Client: The target is a MoaD/ThiS family protein from a Nitrososphaeria archaeon. Its site spans strands, loops and a helical stretch, and the binder is a nanobody.

Target sequence: MQVLIGLLSRQDFLYGVAIIRGGLGGAYPLITVKTRYYAYLREVTGLREEEIALEEGSTVADLVEKLVKRYGEPLRRYILTEDMELRPNIAVAVNGVKVSEEPLRKTLREGDTVVILPPISGGT

Starting nanobody: EVQLLESGGGLVQPGGSLRLSCAASGRTSNIILMAWFRQAPGKERELVSEIDFGGNTYYADSVKGRFTISRDNSKNTLYLQMNSLKPEDTAVYYCNAEQLAGERLVEYWGQGTLVTVSS

Predicted starting complex, target first:
């Protein structure tokens, strides 16, 4: 009973604090998204996937910005141009579906899985 | 819609070499990634190596310098050259592919080929 109450109290306390700050101070609740890495990005990050905390309302651009801060130029130059725009041969999928228009502006939600797709062949 | 067929497994002595092949057939356009996984008895399946369409590769630390992944786009075939084989490389090796089918990512697996490294 005490252990179970303790776990619920920790969880409820954290959410309660976030709700109060979100409603009173303009602080935004956090969401957690999962980023998966393939090939080059797997080499750069050393990870198959990781969870990234973002503010509610964050976009793919916000996620990519956080990744660039963490992993630096090797990640940035693979995904983005010098003008911080998505490279033409790079696509983004969210929850297994490619984002067709303006992928960097796609709003993310709690539990989303984001994949930065490696260069795609011309297809036949 | 994509079928993967592995071949080239077998029994080999430590220090030997094998070359695995994986033929992809069916609707193979927009395969963005192909990979080799392996599963030893009593262990979880693990990534060995992968290659994207642009030729970027990844190798698990346990195989770096000994294994080489490559693909022949004209034949839709993935290869794994395995040199300096060790008993711990004994496993069923699986071919894996990720395809962007329309707007959806779809994953495919082969049925596996057994590699046994034993004296």
């Amino acid at each position: 009973m005490q252990v179970l109450i303790g776990l619920l109290s920790r969880q409820d306390f954290l959410y309660g604090v976030a709700i109060i700050r979100g409603g009173l101070g303009g602080a935004y609740p956090l969401i957690t998204v999962k980023t998966r890495y393939y090939a080059y990005l797997r080499e750069v990050t050393g990870l198959r996937e990781e969870e990234i905390a973002l503010e509610e309302g964050s976009t793919v651009a916000d996620l990519v910005e956080k990744l660039v801060k963490r992993y630096g130029e090797p990640l940035r130059r693979y995904i983005l141009t010098e003008d911080m725009e998505l490279r033409p041969n790079i696509a983004v999928a969210v929850n297994g579906v490619k984002v067709s228009e303006e992928p960097l502006r796609k709003t993310l939600r709690e539990g989303d899985t984001v994949v930065i797709l490696p260069p795609i062949s011309g297809g036949t | 819609e994509v079928q993967l067929l592995e071949s080239g497994g077998g029994l080999v002595q430590p220090g030997g070499s094998l070359r695995l092949s994986c033929a992809a057939s069916g609707r193979t356009s927009n395969i963005i990634l192909m990979a080799w996984f392996r599963q030893a008895p009593g262990k979880e399946r693990e990534l060995v190596s992968e290659i994207d369409f642009g030729g970027n590769t990844y190798y698990a630390d346990s195989v770096k310098g000994r294994f080489t992944i490559s693909r022949d786009n004209s034949k839709n075939t993935l290869y794994l050259q395995m040199n300096s084989l060790k008993p711990e490389d004994t496993a069923v090796y699986y071919c894996n592919a990720e395809q962007l089918a329309g707007e959806r990512l779809v994953e495919y697996w082969g049925q596996g080929t057994l590699v046994t490294v034993s004296s």

How should I read the designs?

Consultant: Every structure and outcome here is a computed prediction, with no binding measurement behind it. Each design makes one substitution in the nanobody and is compared with the baseline, the best design so far. Numbering runs sequentially along each chain and follows no antibody scheme.

Client: What does E to V at position 103, in CDR3, do?

Consultant: Predicted affinity stays about level, so the baseline keeps its glutamate. E103 hydrogen bonds to the target's S100 and pairs its backbone with that of the target's K98. Valine gives up the S100 bond and rests against neighbouring V97, but the backbone pairing survives, which may be why the exchange matters so little.

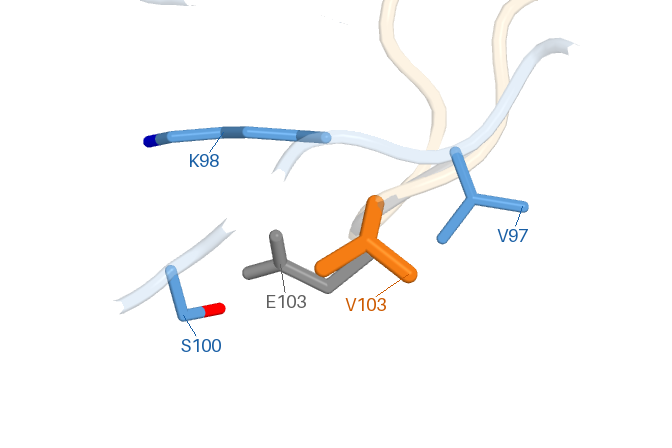
E to V at position 103, with the old side chain in gray, the new one in orange and target residues V97, K98 and S100 in blue. These views use one predicted model apiece and draw its polar contacts as dashes; some don't hold up in repeat predictions, and the text doesn't count them.

Client: And L to I at position 105, further along CDR3?

Consultant: The modelled interface deteriorates, and leucine stays. L105 lies against the target's A93, G96 and L117. Isoleucine keeps the G96 contact and its backbone hydrogen bond but loses the others. The binder's F53 picks up the target's I120, yet that apparently fails to make up for the lost nonpolar contact with the strands.

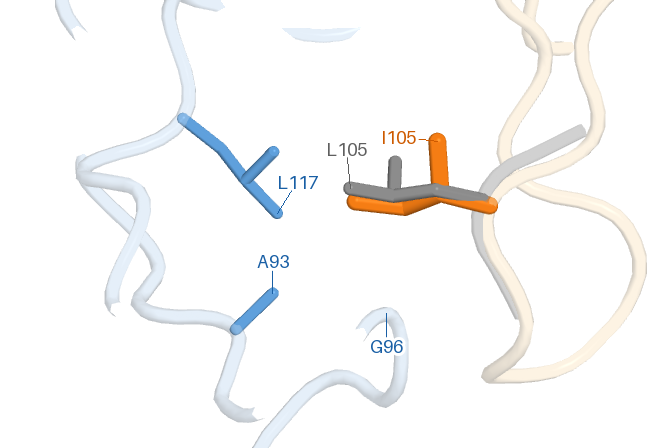
L to I at position 105, with target residues A93, G96 and L117.

Client: What about E to Q at position 98, also in CDR3?

Consultant: There is no real change in predicted affinity, and the substitution is not adopted. Glutamine has glutamate's length and still hydrogen bonds to the target's Y38, now leaning on it too, while the binder's F53 and L100 gain contact with the target's I120. In this pose, the charge seems dispensable.

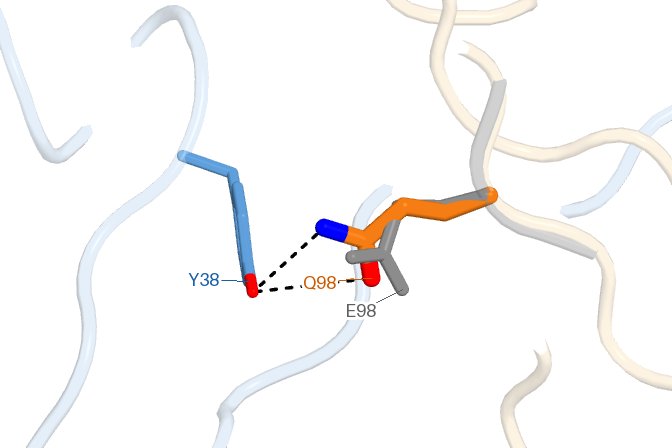
E to Q at position 98, beside the target's Y38.

Client: How does E to D at position 50, in CDR2, fare?

Consultant: Predicted affinity rises, and this design becomes the baseline. E50 touches the target's A39, bonds to its backbone and forms a salt bridge with R42. The shorter aspartate lets go of A39 and bridges both R42 and R48, which suggests its charge is better placed for these target arginines. The binder's framework L47 also reaches R48, while its Y58 leaves the target's E43.

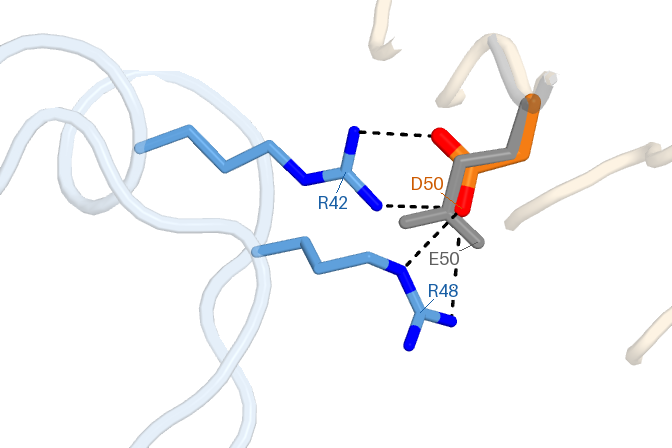
E to D at position 50, with target residues R42 and R48 and the old binder laid onto the new pose.

Client: What happens with D to L at position 52, in the same loop?

Consultant: The modelled interface deteriorates sharply, so aspartate stays. In the new baseline, D52 hydrogen bonds to the backbone of the target's A39 and forms a salt bridge with its R42. A leucine side chain can do neither, a likely cause of the loss. The variant cannot be placed reliably on the target, so its own contacts are unknown.

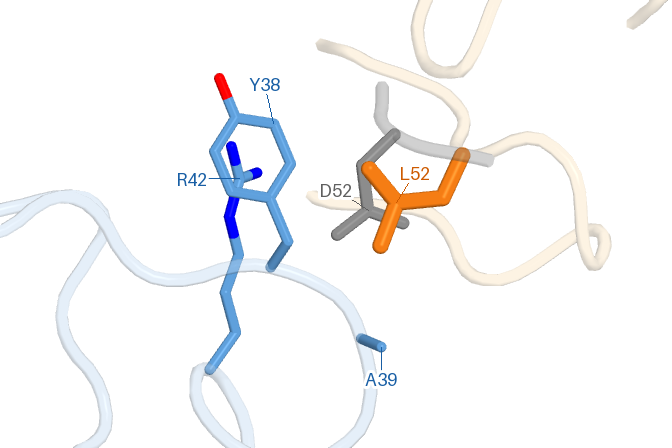
D to L at position 52, with target residues Y38, A39 and R42.

Client: Back in CDR3, what comes of L to T at position 100?

Consultant: Predicted affinity falls, and the baseline stands. L100 rests against the target's K98 and I120, whereas threonine only grazes I120. A short, polar side chain is probably a poor match for that isoleucine and the hydrocarbon stem of the lysine.

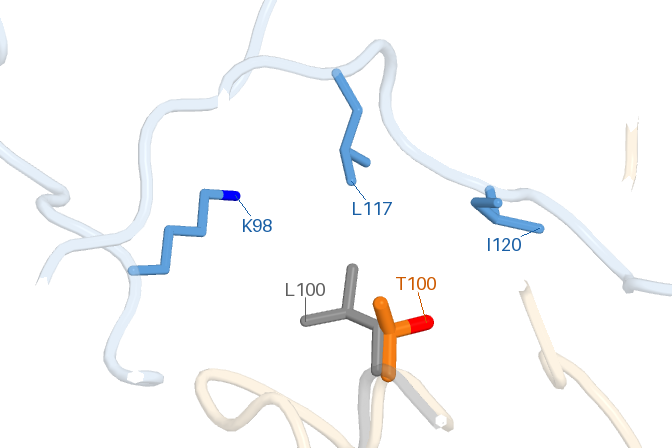
L to T at position 100, with target residues K98, L117 and I120.

Client: And N to F at position 56, in CDR2?

Consultant: The modelled interface improves, so F56 joins D50 in the baseline. Asparagine touches the target's A39 and R42. Phenylalanine keeps both and extends to Y40 and E43 in the target's helical stretch. The broad ring plausibly covers more surface there, since even charged residues offer nonpolar carbon along their side chains.

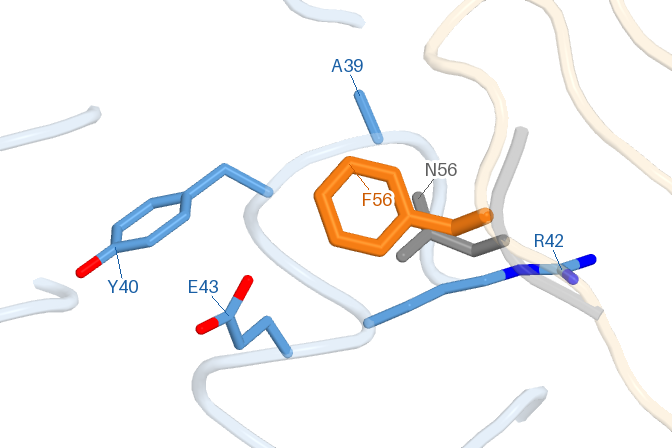
N to F at position 56, with target residues A39, Y40, R42 and E43.

Client: What does E to V at position 103 do on this baseline?

Consultant: It leaves predicted affinity about where it is, and E103 remains. Here glutamate has a salt bridge with the target's K98 as well as the bond to S100. Valine loses both, and the binder's F53 comes off the target's Y38. Packing and backbone pairing with K98 persist, again suggesting that the main chain does the useful work.

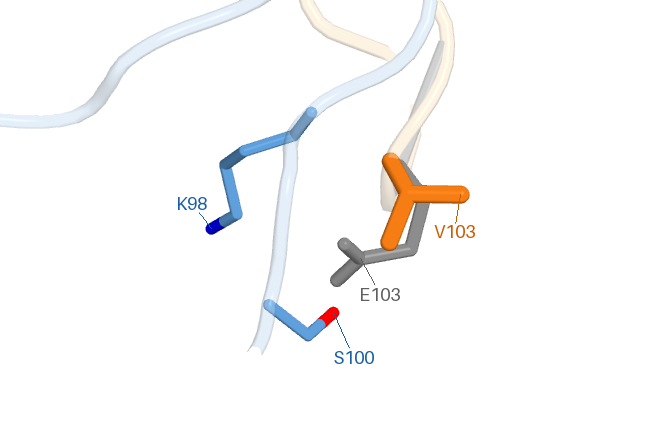
E to V at position 103, with target residues K98 and S100.

Client: What about L to P at position 33, in CDR1?

Consultant: Predicted affinity falls steeply, and leucine is kept. Both residues touch the target's Y38, but with proline the nanobody sits differently. Its I32 moves from the target's Y38 to P118, its L47 moves from R48 to R42, and its D50 trades the R48 salt bridge for a bond to the A39 backbone. Proline restricts the backbone and lacks an amide hydrogen, so it may distort the support for these contacts.

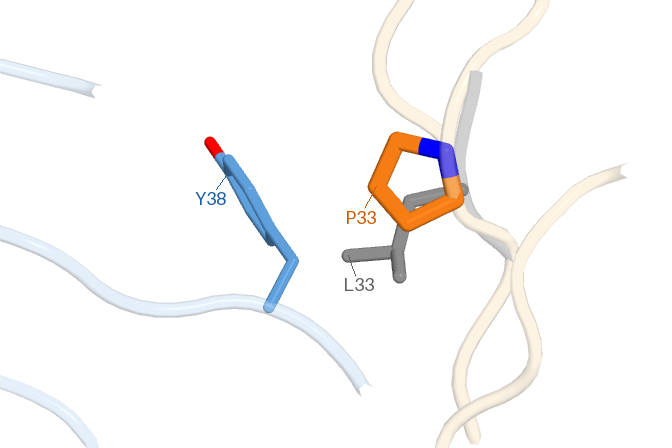
L to P at position 33, with the target's Y38 and the old binder laid onto the new pose.

Client: How does F to T at position 53, in CDR2, turn out?

Consultant: This design is set aside because the modelled interface deteriorates. F53 spreads across the target's Y38, A39, P118, P119 and I120, while threonine only hydrogen bonds to the P119 backbone. The pose also changes: the binder's D52 gains packing against A39 and P118, but its I32 leaves Y38 and its D50 loses the target's R48. A small polar group seems unable to replace the ring on this largely nonpolar patch.

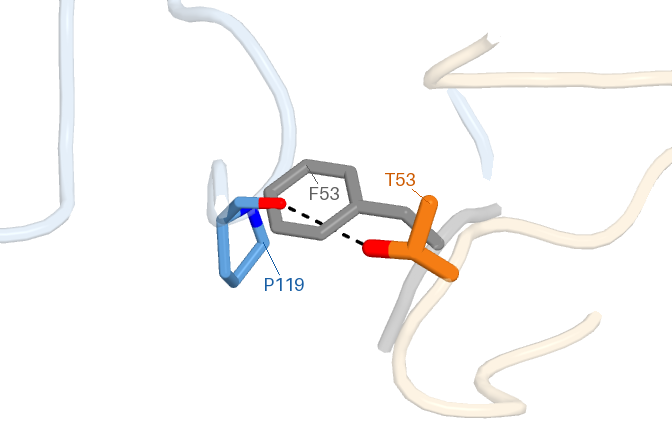
F to T at position 53, with the target's P119 and the old binder laid onto the new pose.

Client: And E to Q at position 103?

Consultant: The modelled interface is essentially as good as before, and the baseline is unchanged. Glutamine drops the salt bridge to the target's K98 and the bond to S100, but still lies against K98 and pairs with its backbone. As with valine, losing the charge appears to cost little.

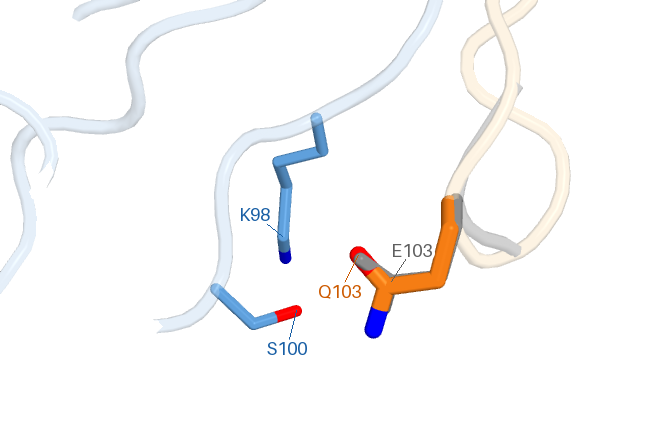
E to Q at position 103, with target residues K98 and S100.

Client: What follows from D to T at position 50?

Consultant: Predicted affinity falls a long way, so D50 stays. Aspartate pairs with the target's R42 and R48, and neutral threonine cannot form those salt bridges. No dependable arrangement of the complex emerges, so the explanation is an inference: these arginines probably need a negative partner here.

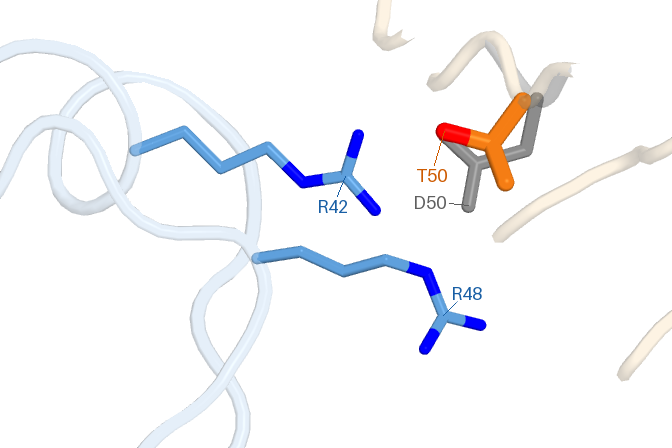
D to T at position 50, with target residues R42 and R48 and the variant laid onto the earlier design's pose.

Client: What about E to D at position 98?

Consultant: The modelled interface deteriorates severely, and glutamate is retained. In this baseline E98 forms a salt bridge with the target's R36 and hydrogen bonds to its Y38. Aspartate, one carbon shorter, hardly reaches either. The binder's F56 also loses the target's R42, and its E103 loses S100. The same charge seems of little use without the reach.

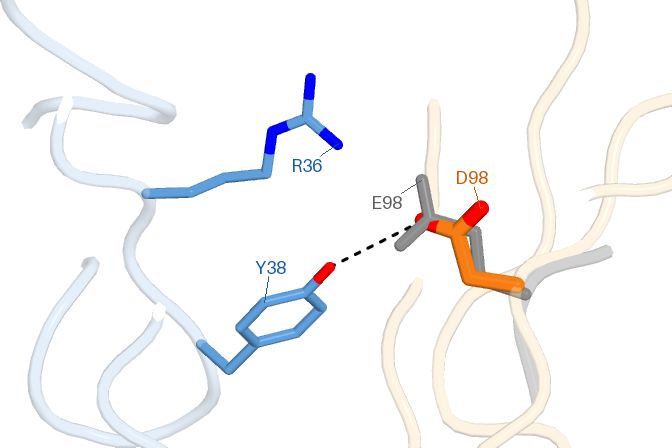
E to D at position 98, with target residues R36 and Y38.

Client: In CDR1, what does I to L at position 32 do?

Consultant: Predicted affinity holds roughly steady, so isoleucine remains. Either isomer nestles against the target's Y38, L117 and I120, suggesting that this hydrophobic patch accepts both shapes. The binder's E103 loses its bond to the target's S100 with no evident penalty.

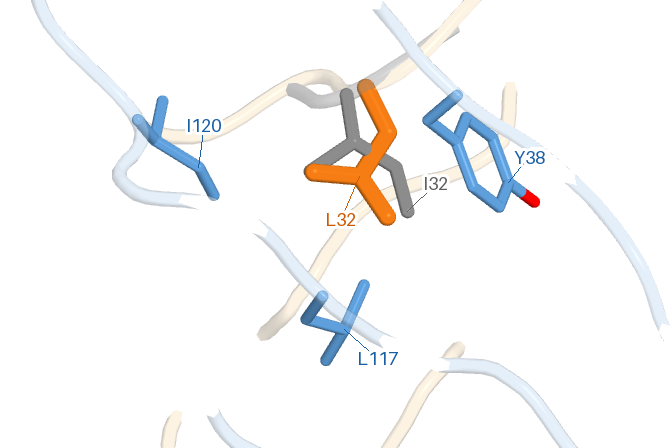
I to L at position 32, with target residues Y38, L117 and I120.

Client: And E to L at position 98?

Consultant: With leucine, predicted affinity falls, and the baseline stands. It touches the target's Y38 but loses both the hydrogen bond to it and the salt bridge to R36. The nanobody also resettles: its D50 trades the target's R48 for A39, its D52 loses the A39 backbone bond, and its I32 leaves Y38. Given the earlier tolerance of glutamine, a hydrogen bond to Y38 looks like the shared feature of the favored residues.

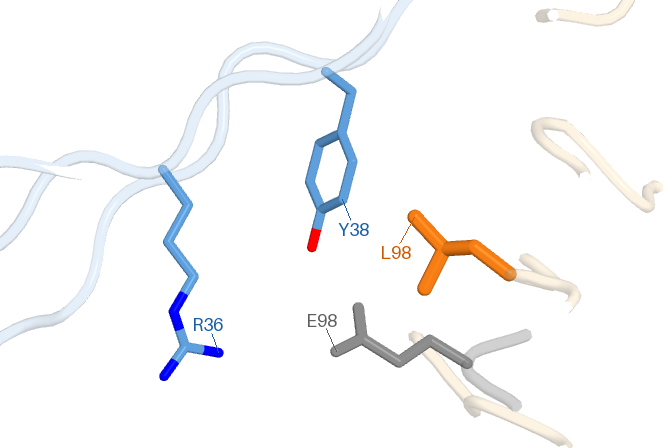
E to L at position 98, with target residues R36 and Y38.

Client: How does L to H at position 105 fare?

Consultant: The modelled interface deteriorates greatly, and histidine is not kept. L105 now lies against the target's G96 and V115. Histidine holds on to G96, backbone bond included, but loses V115, while the binder's F53 and F56 lose the target's Y38 and R42 respectively. A polar ring probably suits this nonpolar strand surface poorly.

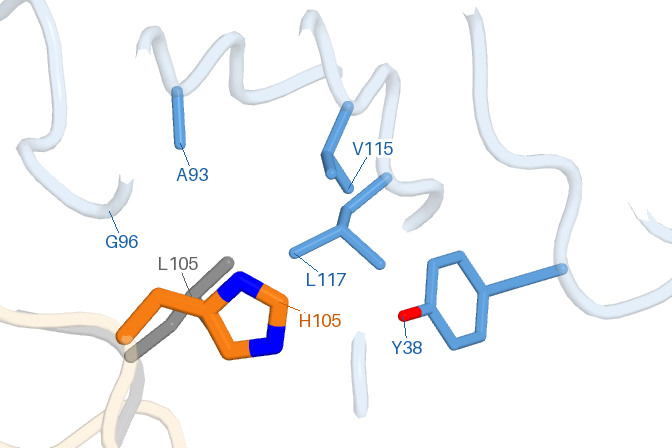
L to H at position 105, with target residues Y38, A93, G96, V115 and L117.

Client: What about L to M at position 100?

Consultant: Predicted affinity barely moves, and the baseline keeps leucine. L100 sits against the target's K98 and I120, while methionine only brushes its L117 and I120. Threonine also has little contact here yet fares worse, so contacts alone do not explain the difference. Methionine's larger, nonpolar side chain may simply suit these surroundings better.

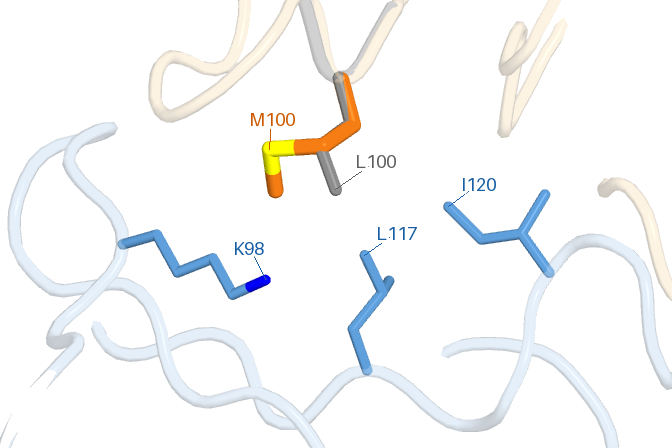
L to M at position 100, with target residues K98, L117 and I120.

Client: What does L to I at position 105 do on the current baseline?

Consultant: Predicted affinity rises, and I105 enters the baseline. Like leucine, it touches the target's G96 and V115 and pairs with the G96 backbone. Elsewhere, the backbone of the binder's F56 gains a hydrogen bond to the target's R42. The local contacts do not explain the gain. However, isoleucine keeps its strand contact here, unlike in the starting nanobody, which may be why the earlier penalty disappears.

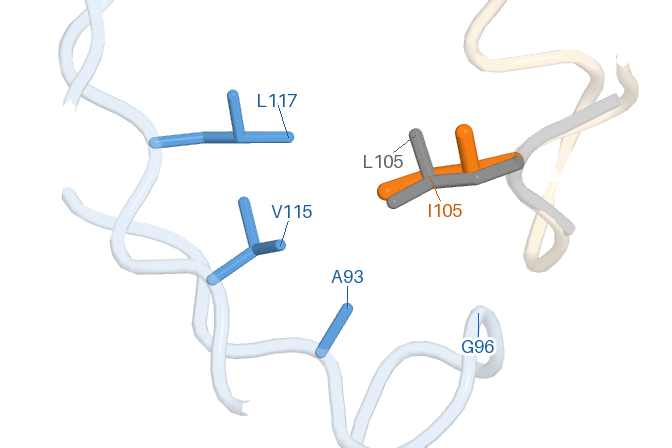
L to I at position 105, with target residues A93, G96, V115 and L117.

Client: Which design is best overall?

Consultant: It is the one carrying E to D at position 50, N to F at position 56 and L to I at position 105. Its modelled interface improves greatly on that of the starting nanobody and is predicted with confidence.

Final nanobody: EVQLLESGGGLVQPGGSLRLSCAASGRTSNIILMAWFRQAPGKERELVSDIDFGGFTYYADSVKGRFTISRDNSKNTLYLQMNSLKPEDTAVYYCNAEQLAGERIVEYWGQGTLVTVSS

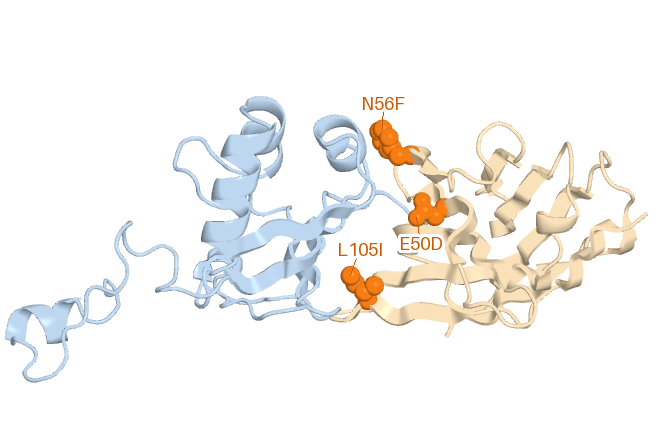
The whole final complex, with the target in pale blue, the binder in pale orange and the side chains that differ from the start as orange spheres.

Client: So what does this target want from a binder?

Consultant: In CDR2, the predictions favor acids beside aromatic rings. Aspartate at binder position 50 bridges the target's R42 and R48, and another at 52 engages R42 and the A39 backbone. Phenylalanine at 53 covers the target's Y38, A39 and I120, while a second at 56 spreads over the helical stretch. In CDR1, aliphatic side chains meet the target's Y38: isoleucine or leucine at 32, and leucine at 33.

In CDR3, they favor a polar side chain at 98 long enough to hydrogen bond to the target's Y38, with glutamate also able to reach its R36. Position 100 suits leucine or methionine. Position 105 needs a branched hydrocarbon against the strands, and the choice between leucine and isoleucine depends on the rest of the binder. Position 103 is permissive, with glutamate, glutamine and valine all keeping the backbone pairing with the target's K98.

The predictions argue against removing the acid at 50 or 52, placing proline at 33, shrinking 53 or 100 to threonine, shortening 98 or making it nonpolar, and putting histidine at 105.